The target is a lipoprotein from Pseudonocardiaceae, possibly a single domain of it, and the binder is a nanobody. Structures and outcomes here are all computed predictions, and real binding may differ.

Target sequence: MAATVALVLAGAPAATAAPESVTKELHIEYGASVFHGTVTFSNRTVTIDGTLHAVGCRFIWGDSYAKSNYLGSGSSKQHCNKNHPIHVPVPADVAGGATLLKVFLDAPGAGQGHTEKWVYRDF

Starting nanobody, numbered sequentially rather than by an antibody scheme: QVQLQESGGGLVQAGGSLRLSCTVSGRTLDTGAMGWFRQAAGKGREFVAAMNLNEGSTYHTDSVKGRFTISKDSAKNTMYLQMNSLKPEDTAVYYCAHGKRLGGFYYPERYDNWGQGTQVTVSS

Co-folded model of the target and the binder:
Amino acid sequence: MAATVALVLAGAPAATAAPESVTKELHIEYGASVFHGTVTFSNRTVTIDGTLHAVGCRFIWGDSYAKSNYLGSGSSKQHCNKNHPIHVPVPADVAGGATLLKVFLDAPGAGQGHTEKWVYRDF
Amino acid sequence: QVQLQESGGGLVQAGGSLRLSCTVSGRTLDTGAMGWFRQAAGKGREFVAAMNLNEGSTYHTDSVKGRFTISKDSAKNTMYLQMNSLKPEDTAVYYCAHGKRLGGFYYPERYDNWGQGTQVTVSS
């Protein structure tokens, strides 16, 4: 037990800083394909982590925003007909990071479709 | 400021091969996505292949898998489309494109800059 950690925290300013990261749960379906996981808003990055159950060929990708301003994008590799772990970092290289990630579970190609979810850091 | 120029198109008999080039000026080919699209007469632009420049992964539409290969030469700032076993249905104007956005690279609207196109005609 490190009692010294408690003493250091007791000396800190009364104003507790907001957490360095905010994690939101994400569930997104497109047909029989399903993603379960999280979106973590960090300083200057937003990360999609979880498991993709792909029926057909699928991508998980996202666009990050600070309010209405586009910041960056990231994409998984293609996964077909399998369960696969997903780790997609999305740049958000401004002070304070992103306030919104738009996430897509998408089938590649013209005339294909997707499901879009909007994940807000503060809601 | 970013300009793309395709070359290498022409007339070829079915079963033949062509290599298209897309030379980029005004930036290096190190981030974002590069794609090849094609447009047959009377149709919209159709996705052919793309590369995620950040990690080097590539994707090809089903009708060209095993026949076409996208690649790049960073020293020459050039993207390629090697087209083998050509069929008459591959006849189209081929366009290269670059965009800063990753993901959705099969949608033309995700791309910021386009070349002027190069004609590929495959005779039977």

The site spans target strands carrying Phe59, Trp61, Asp63, Tyr70, Ser73 to Ser75 and Asp106, with Lys77, Gln78, Pro108 and Gly109 in adjoining loops. At the start, the binder's CDR2 meets Lys77 through Glu55, and Phe59 and Gln78 through Tyr59. CDR3 covers the rest, its Arg110 lying against Trp61 and forming a salt bridge with Asp63.

With R101K/F105Y, both in CDR3, predicted affinity rises. Lys101 rests against the target's Tyr70 as arginine did. Phe105 had no stable contact, whereas Tyr105 meets the target's Phe59, while the binder's Leu102 loses its packing with Ser73. The new aromatic contact may explain the gain, though this variant cannot separate the two changes. It becomes the incumbent.

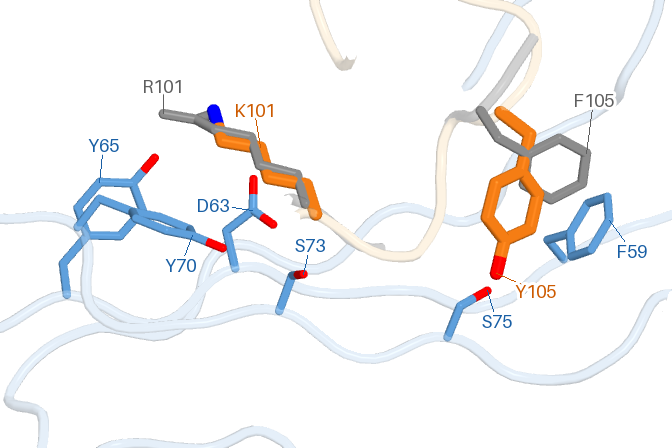
R101K/F105Y near the target's Phe59, Asp63 and Tyr70, with old side chains gray, new ones orange and target residues blue. These views use one predicted model apiece and draw its polar contacts as dashes; some don't hold up in repeat predictions, and the text doesn't count them.

E55T/Y59H, in CDR2, underperforms badly in silico. Glu55 only grazes the target's Lys77 in the incumbent, and Thr55 has no lasting partner. His59 keeps the contact with the target's Phe59 but not Gln78, and the binder's Tyr107 loses its hydrogen bond to Asp106. Either the missing negative charge or the smaller, more polar ring could be responsible.

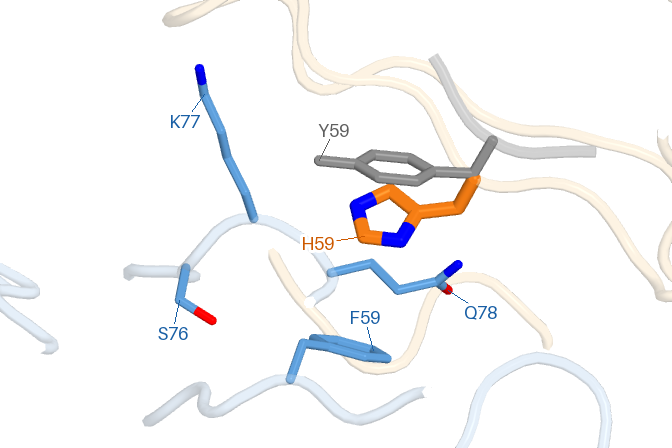
Y59H beside the target's Phe59, Lys77 and Gln78.

E55R alone is also far inferior by the score. Arg55 trades the light contact with the target's Lys77 for a hydrogen bond to the Ser75 backbone. A positive charge now replaces a negative one near that lysine, which suggests that glutamate offers more electrostatically than its marginal contact implies.

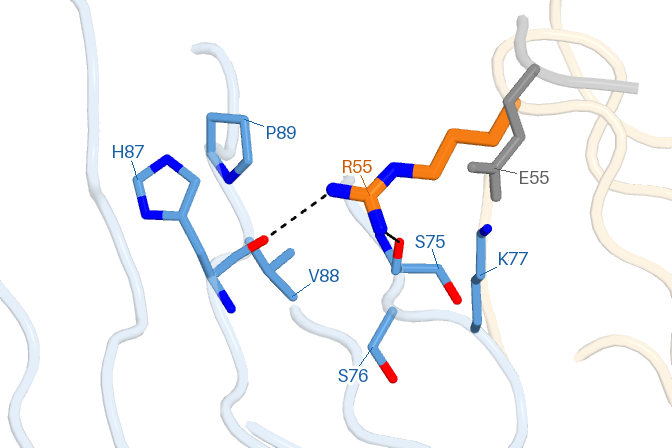
E55R near the target's Ser75, Ser76 and Lys77.

K101A/L102Y is much less likely to bind, by the model. In the incumbent, Lys101 lies along the target's Tyr70, while Leu102 touches Gly74 and makes a backbone hydrogen bond to Ser73. The variant cannot be placed reliably, so its contacts offer no explanation. Alanine may be too short to cover Tyr70, or tyrosine too bulky against the strand.

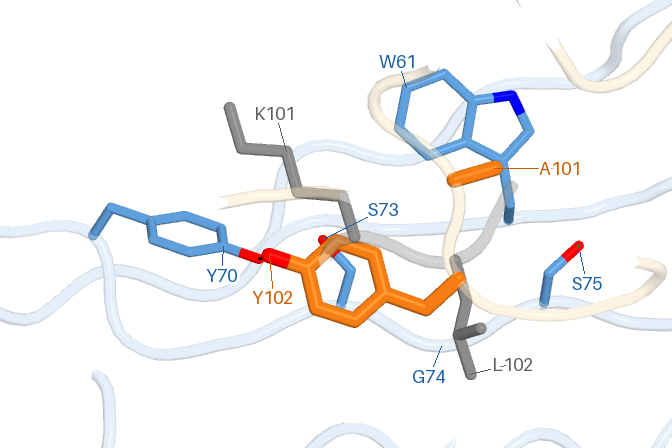
K101A/L102Y with the target's Tyr70, Ser73 and Gly74.

For G103Y, in CDR3, predicted binding is reduced. Gly103 just brushes the target's Trp61 and Ser75, while tyrosine presses against both, plus Ser73 and Gly74. The binder shifts, gaining a hydrogen bond from Lys101 to the target's Tyr65 and a contact between Tyr107 and His114. However, its Tyr59 leaves Phe59 and Gln78, and its Leu102 leaves Gly74. The ring seems to find room only by displacing other parts of the interface.

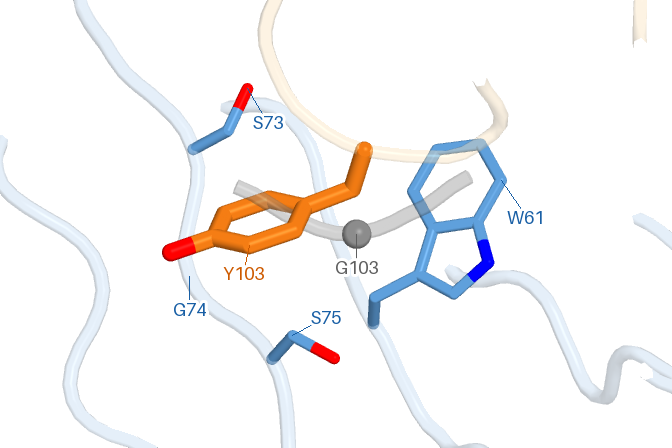
G103Y against the target's Trp61, Ser73, Gly74 and Ser75.

Predicted affinity falls sharply with E55N/L102F. Asn55 makes no persistent contact where glutamate approached the target's Lys77. Phe102 merely skims Tyr70, Ser73 and Ser75, without the backbone hydrogen bond seen with leucine, and the binder's Tyr59 comes away from Phe59 and Gln78. Lost charge and a poorly seated ring are both plausible causes.

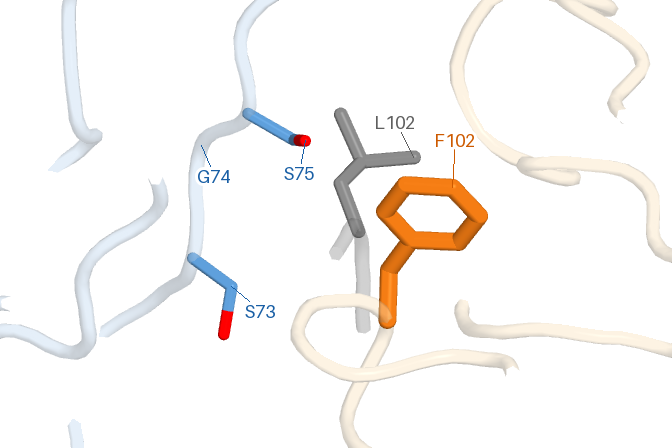
L102F next to the target's Ser73, Gly74 and Ser75.

G103I underperforms the incumbent by a wide margin in silico. Isoleucine reaches the same target residues as tyrosine did, and again the binder moves. Its Tyr59 loses Phe59 and Gln78, and the backbone hydrogen bond from Leu102 to the target's Ser73 breaks. Glycine's small size or backbone freedom probably lets CDR3 sit close to this strand.

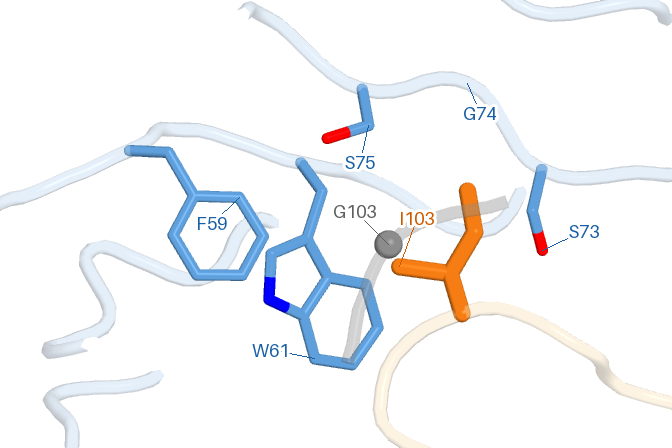
G103I with the target's Trp61 and Ser73 to Ser75.

Y106W, in CDR3, improves predicted binding. In the incumbent, Tyr106 lies against only the target's Pro108, whereas tryptophan spreads over Phe59, Asp106, Ala107, Pro108 and Gly109. The binder's Leu102 also regains its packing with Ser73, and its Tyr107 settles against Trp61. The broad indole ring appears to suit this largely nonpolar patch of strand and loop. This variant is the new incumbent.

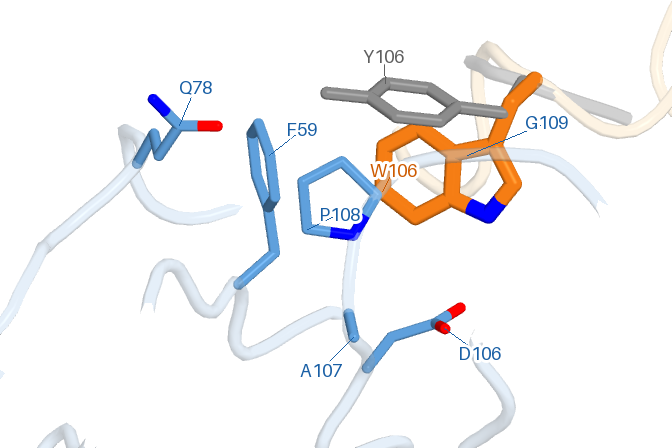
Y106W over the target's Phe59 and Asp106 to Gly109.

By the score, Y59F/G103M is far inferior. The binder's Phe59 holds neither of the target contacts that tyrosine made. Met103 lies against Trp61, Ser73 and Ser75, and the binder is displaced: Leu102 gives up its packing with Ser73 and Gly74 and forms a backbone hydrogen bond to Tyr70, while Trp106 exchanges Ala107 for Ala110. Position 59 also detached when only Gly103 was replaced, so the missing hydroxyl need not be the cause.

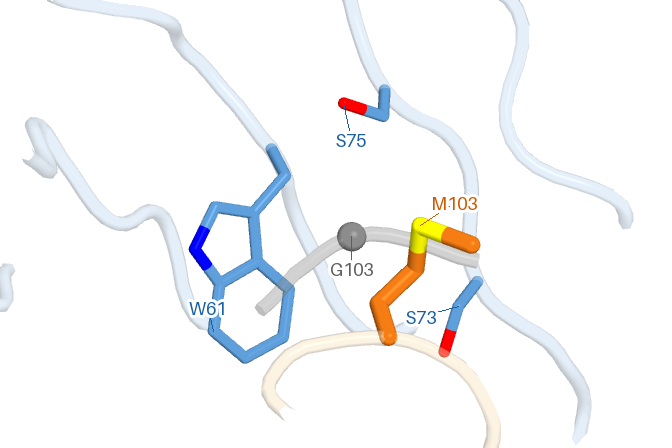
G103M beside the target's Trp61, Ser73 and Ser75.

K101R leaves predicted binding essentially unchanged. Arginine keeps the contact with the target's Tyr70 and adds a salt bridge to Asp63, and the contacts do not explain why this brings no gain. Either long, basic residue seems to serve, which hints that Tyr105 drove the earlier improvement. The incumbent keeps Lys101.

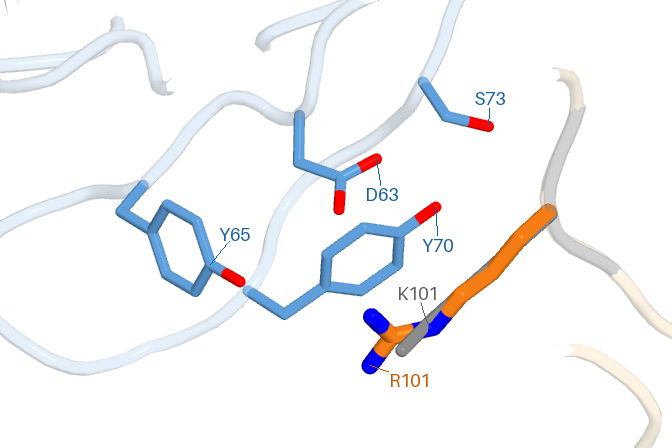
K101R near the target's Asp63 and Tyr70.

The model finds K101L/Y107H much less likely to bind. No dependable complex emerges, so only the old contacts are known: Lys101 against the target's Tyr70, and Tyr107 against Trp61 and Asp106, hydrogen bonding to Asp106 and His114. Histidine may lack the reach of tyrosine's hydroxyl, and leucine removes a positive charge near Asp63.

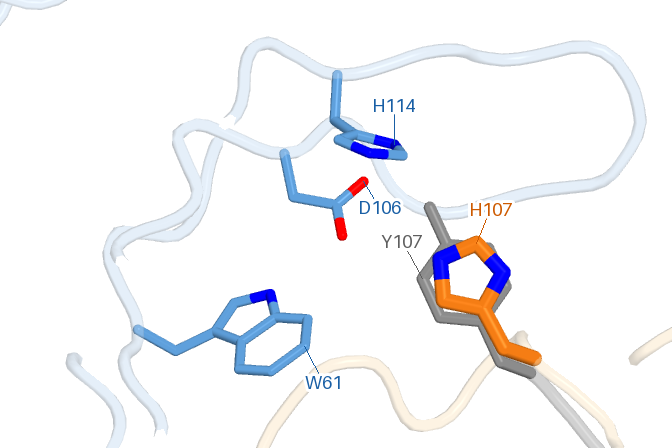
Y107H with the target's Trp61, Asp106 and His114.

With K101S/L102T, predicted affinity drops steeply. Ser101 hydrogen bonds to the target's Ser73 but no longer covers Tyr70. Thr102 makes only glancing contact with Ser73 to Ser75, and the backbone hydrogen bond is gone. The binder's Trp106 loses Ala107 and Gly109 while gaining Trp61 and a hydrogen bond to Asp106. Short polar side chains apparently cannot replace the packing of the longer pair.

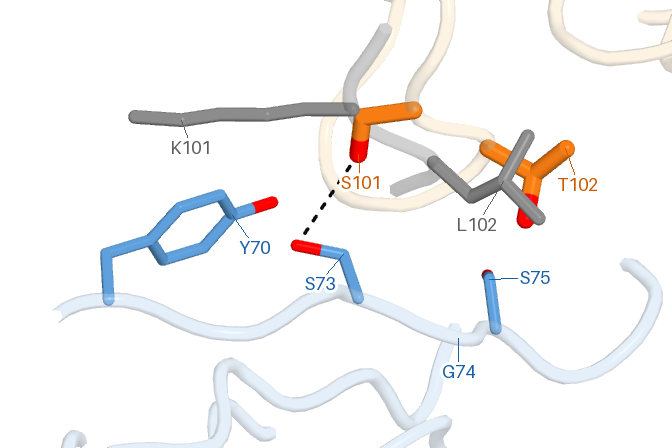
K101S/L102T along the target's Tyr70 and Ser73 to Ser75.

Y59I/G103R greatly reduces predicted binding. Tyr59 had met the target's Phe59 and Gln78, and Gly103 had sat lightly by Trp61 and Ser75, but the variant's placement is too uncertain for comparison. Arginine at 103 is the natural suspect given the other replacements there, though isoleucine is not tested separately.

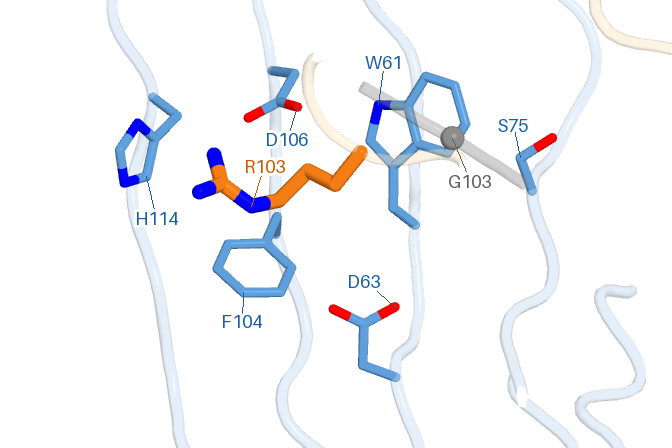
G103R near the target's Trp61, Asp63 and Ser75.

Y59V/K101R outperforms the incumbent in silico. Val59 keeps the target's Phe59 and reaches Pro108 in place of Gln78, while the binder's Ser57 gains contact with Lys77. Arg101 again touches Tyr70 and pairs with Asp63. Since K101R alone made little difference to the same incumbent, the gain probably comes from valine or from the combination. A compact hydrophobic side chain may let CDR2 settle closer. Both changes are carried forward.

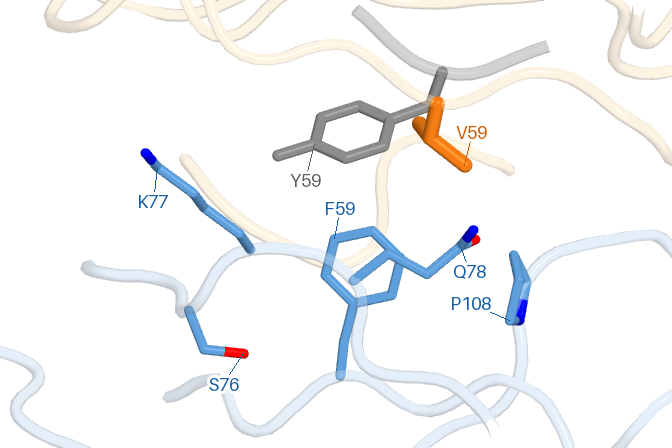
Y59V with the target's Phe59, Lys77, Gln78 and Pro108.

G104K, in CDR3, is far inferior by the score. Gly104 only grazes the target's Trp61, and with lysine the model finds no convincing arrangement. The cause is uncertain, but a long side chain may crowd Trp61 or disturb a loop shape that relies on glycine.

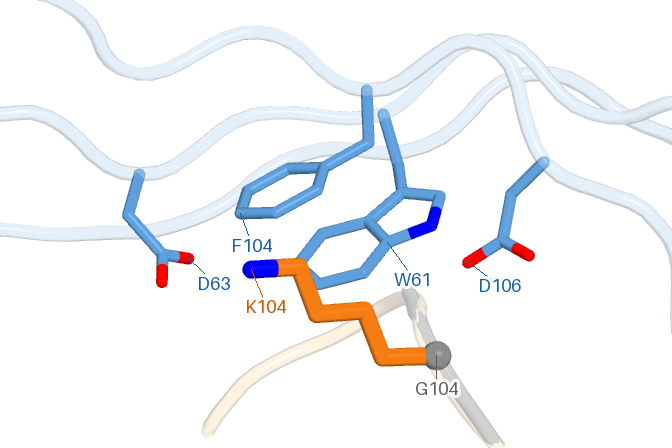
G104K, laid onto the incumbent's pose, near the target's Trp61, Asp63, Phe104 and Asp106.

The best design overall is the Y59V/K101R variant, which differs from the start by Y59V/F105Y/Y106W, position 101 having returned to arginine. Its predicted binding is greatly improved over the start, and its interface is modelled with confidence.

Final sequence: QVQLQESGGGLVQAGGSLRLSCTVSGRTLDTGAMGWFRQAAGKGREFVAAMNLNEGSTVHTDSVKGRFTISKDSAKNTMYLQMNSLKPEDTAVYYCAHGKRLGGYWYPERYDNWGQGTQVTVSS

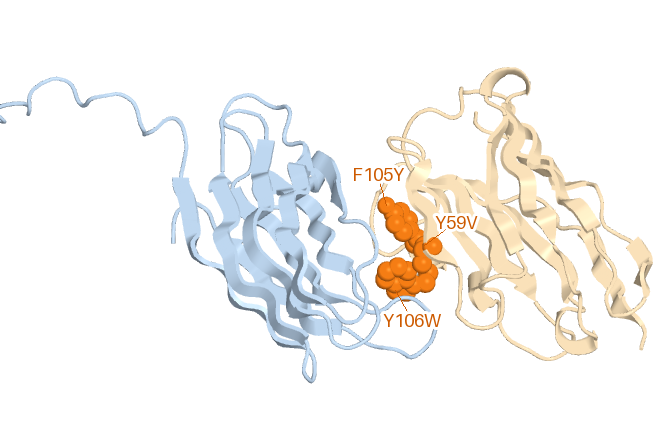
The whole final complex, with the target pale blue, the binder pale orange and side chains that differ from the start as orange spheres.

The predictions favor a binder that covers the target's Phe59 and the loop around Pro108 with nonpolar surface: a broad tryptophan at 106, tyrosine at 105 and compact valine at 59. Nearby, the binder's Tyr107 supplies a ring for Trp61 and hydrogen bonds to Asp106 and His114, while Arg110, never varied, meets Trp61 and Asp63. Position 101 does best with lysine or arginine against the target's Tyr70, position 102 with leucine, its backbone bonded to Ser73, and position 55 with glutamate near Lys77. The evidence at 59, 101, 102, 105 and 107 comes mostly or wholly from paired changes and is less certain.

The model disfavors a positive charge at binder position 55, lysine in place of Gly104, and every side chain tried in place of Gly103. Added contacts appear to help when the rest of the interface stays seated, and to hurt when they push CDR2 off the target's Phe59 or pull CDR3 from the strand at Ser73 and Gly74.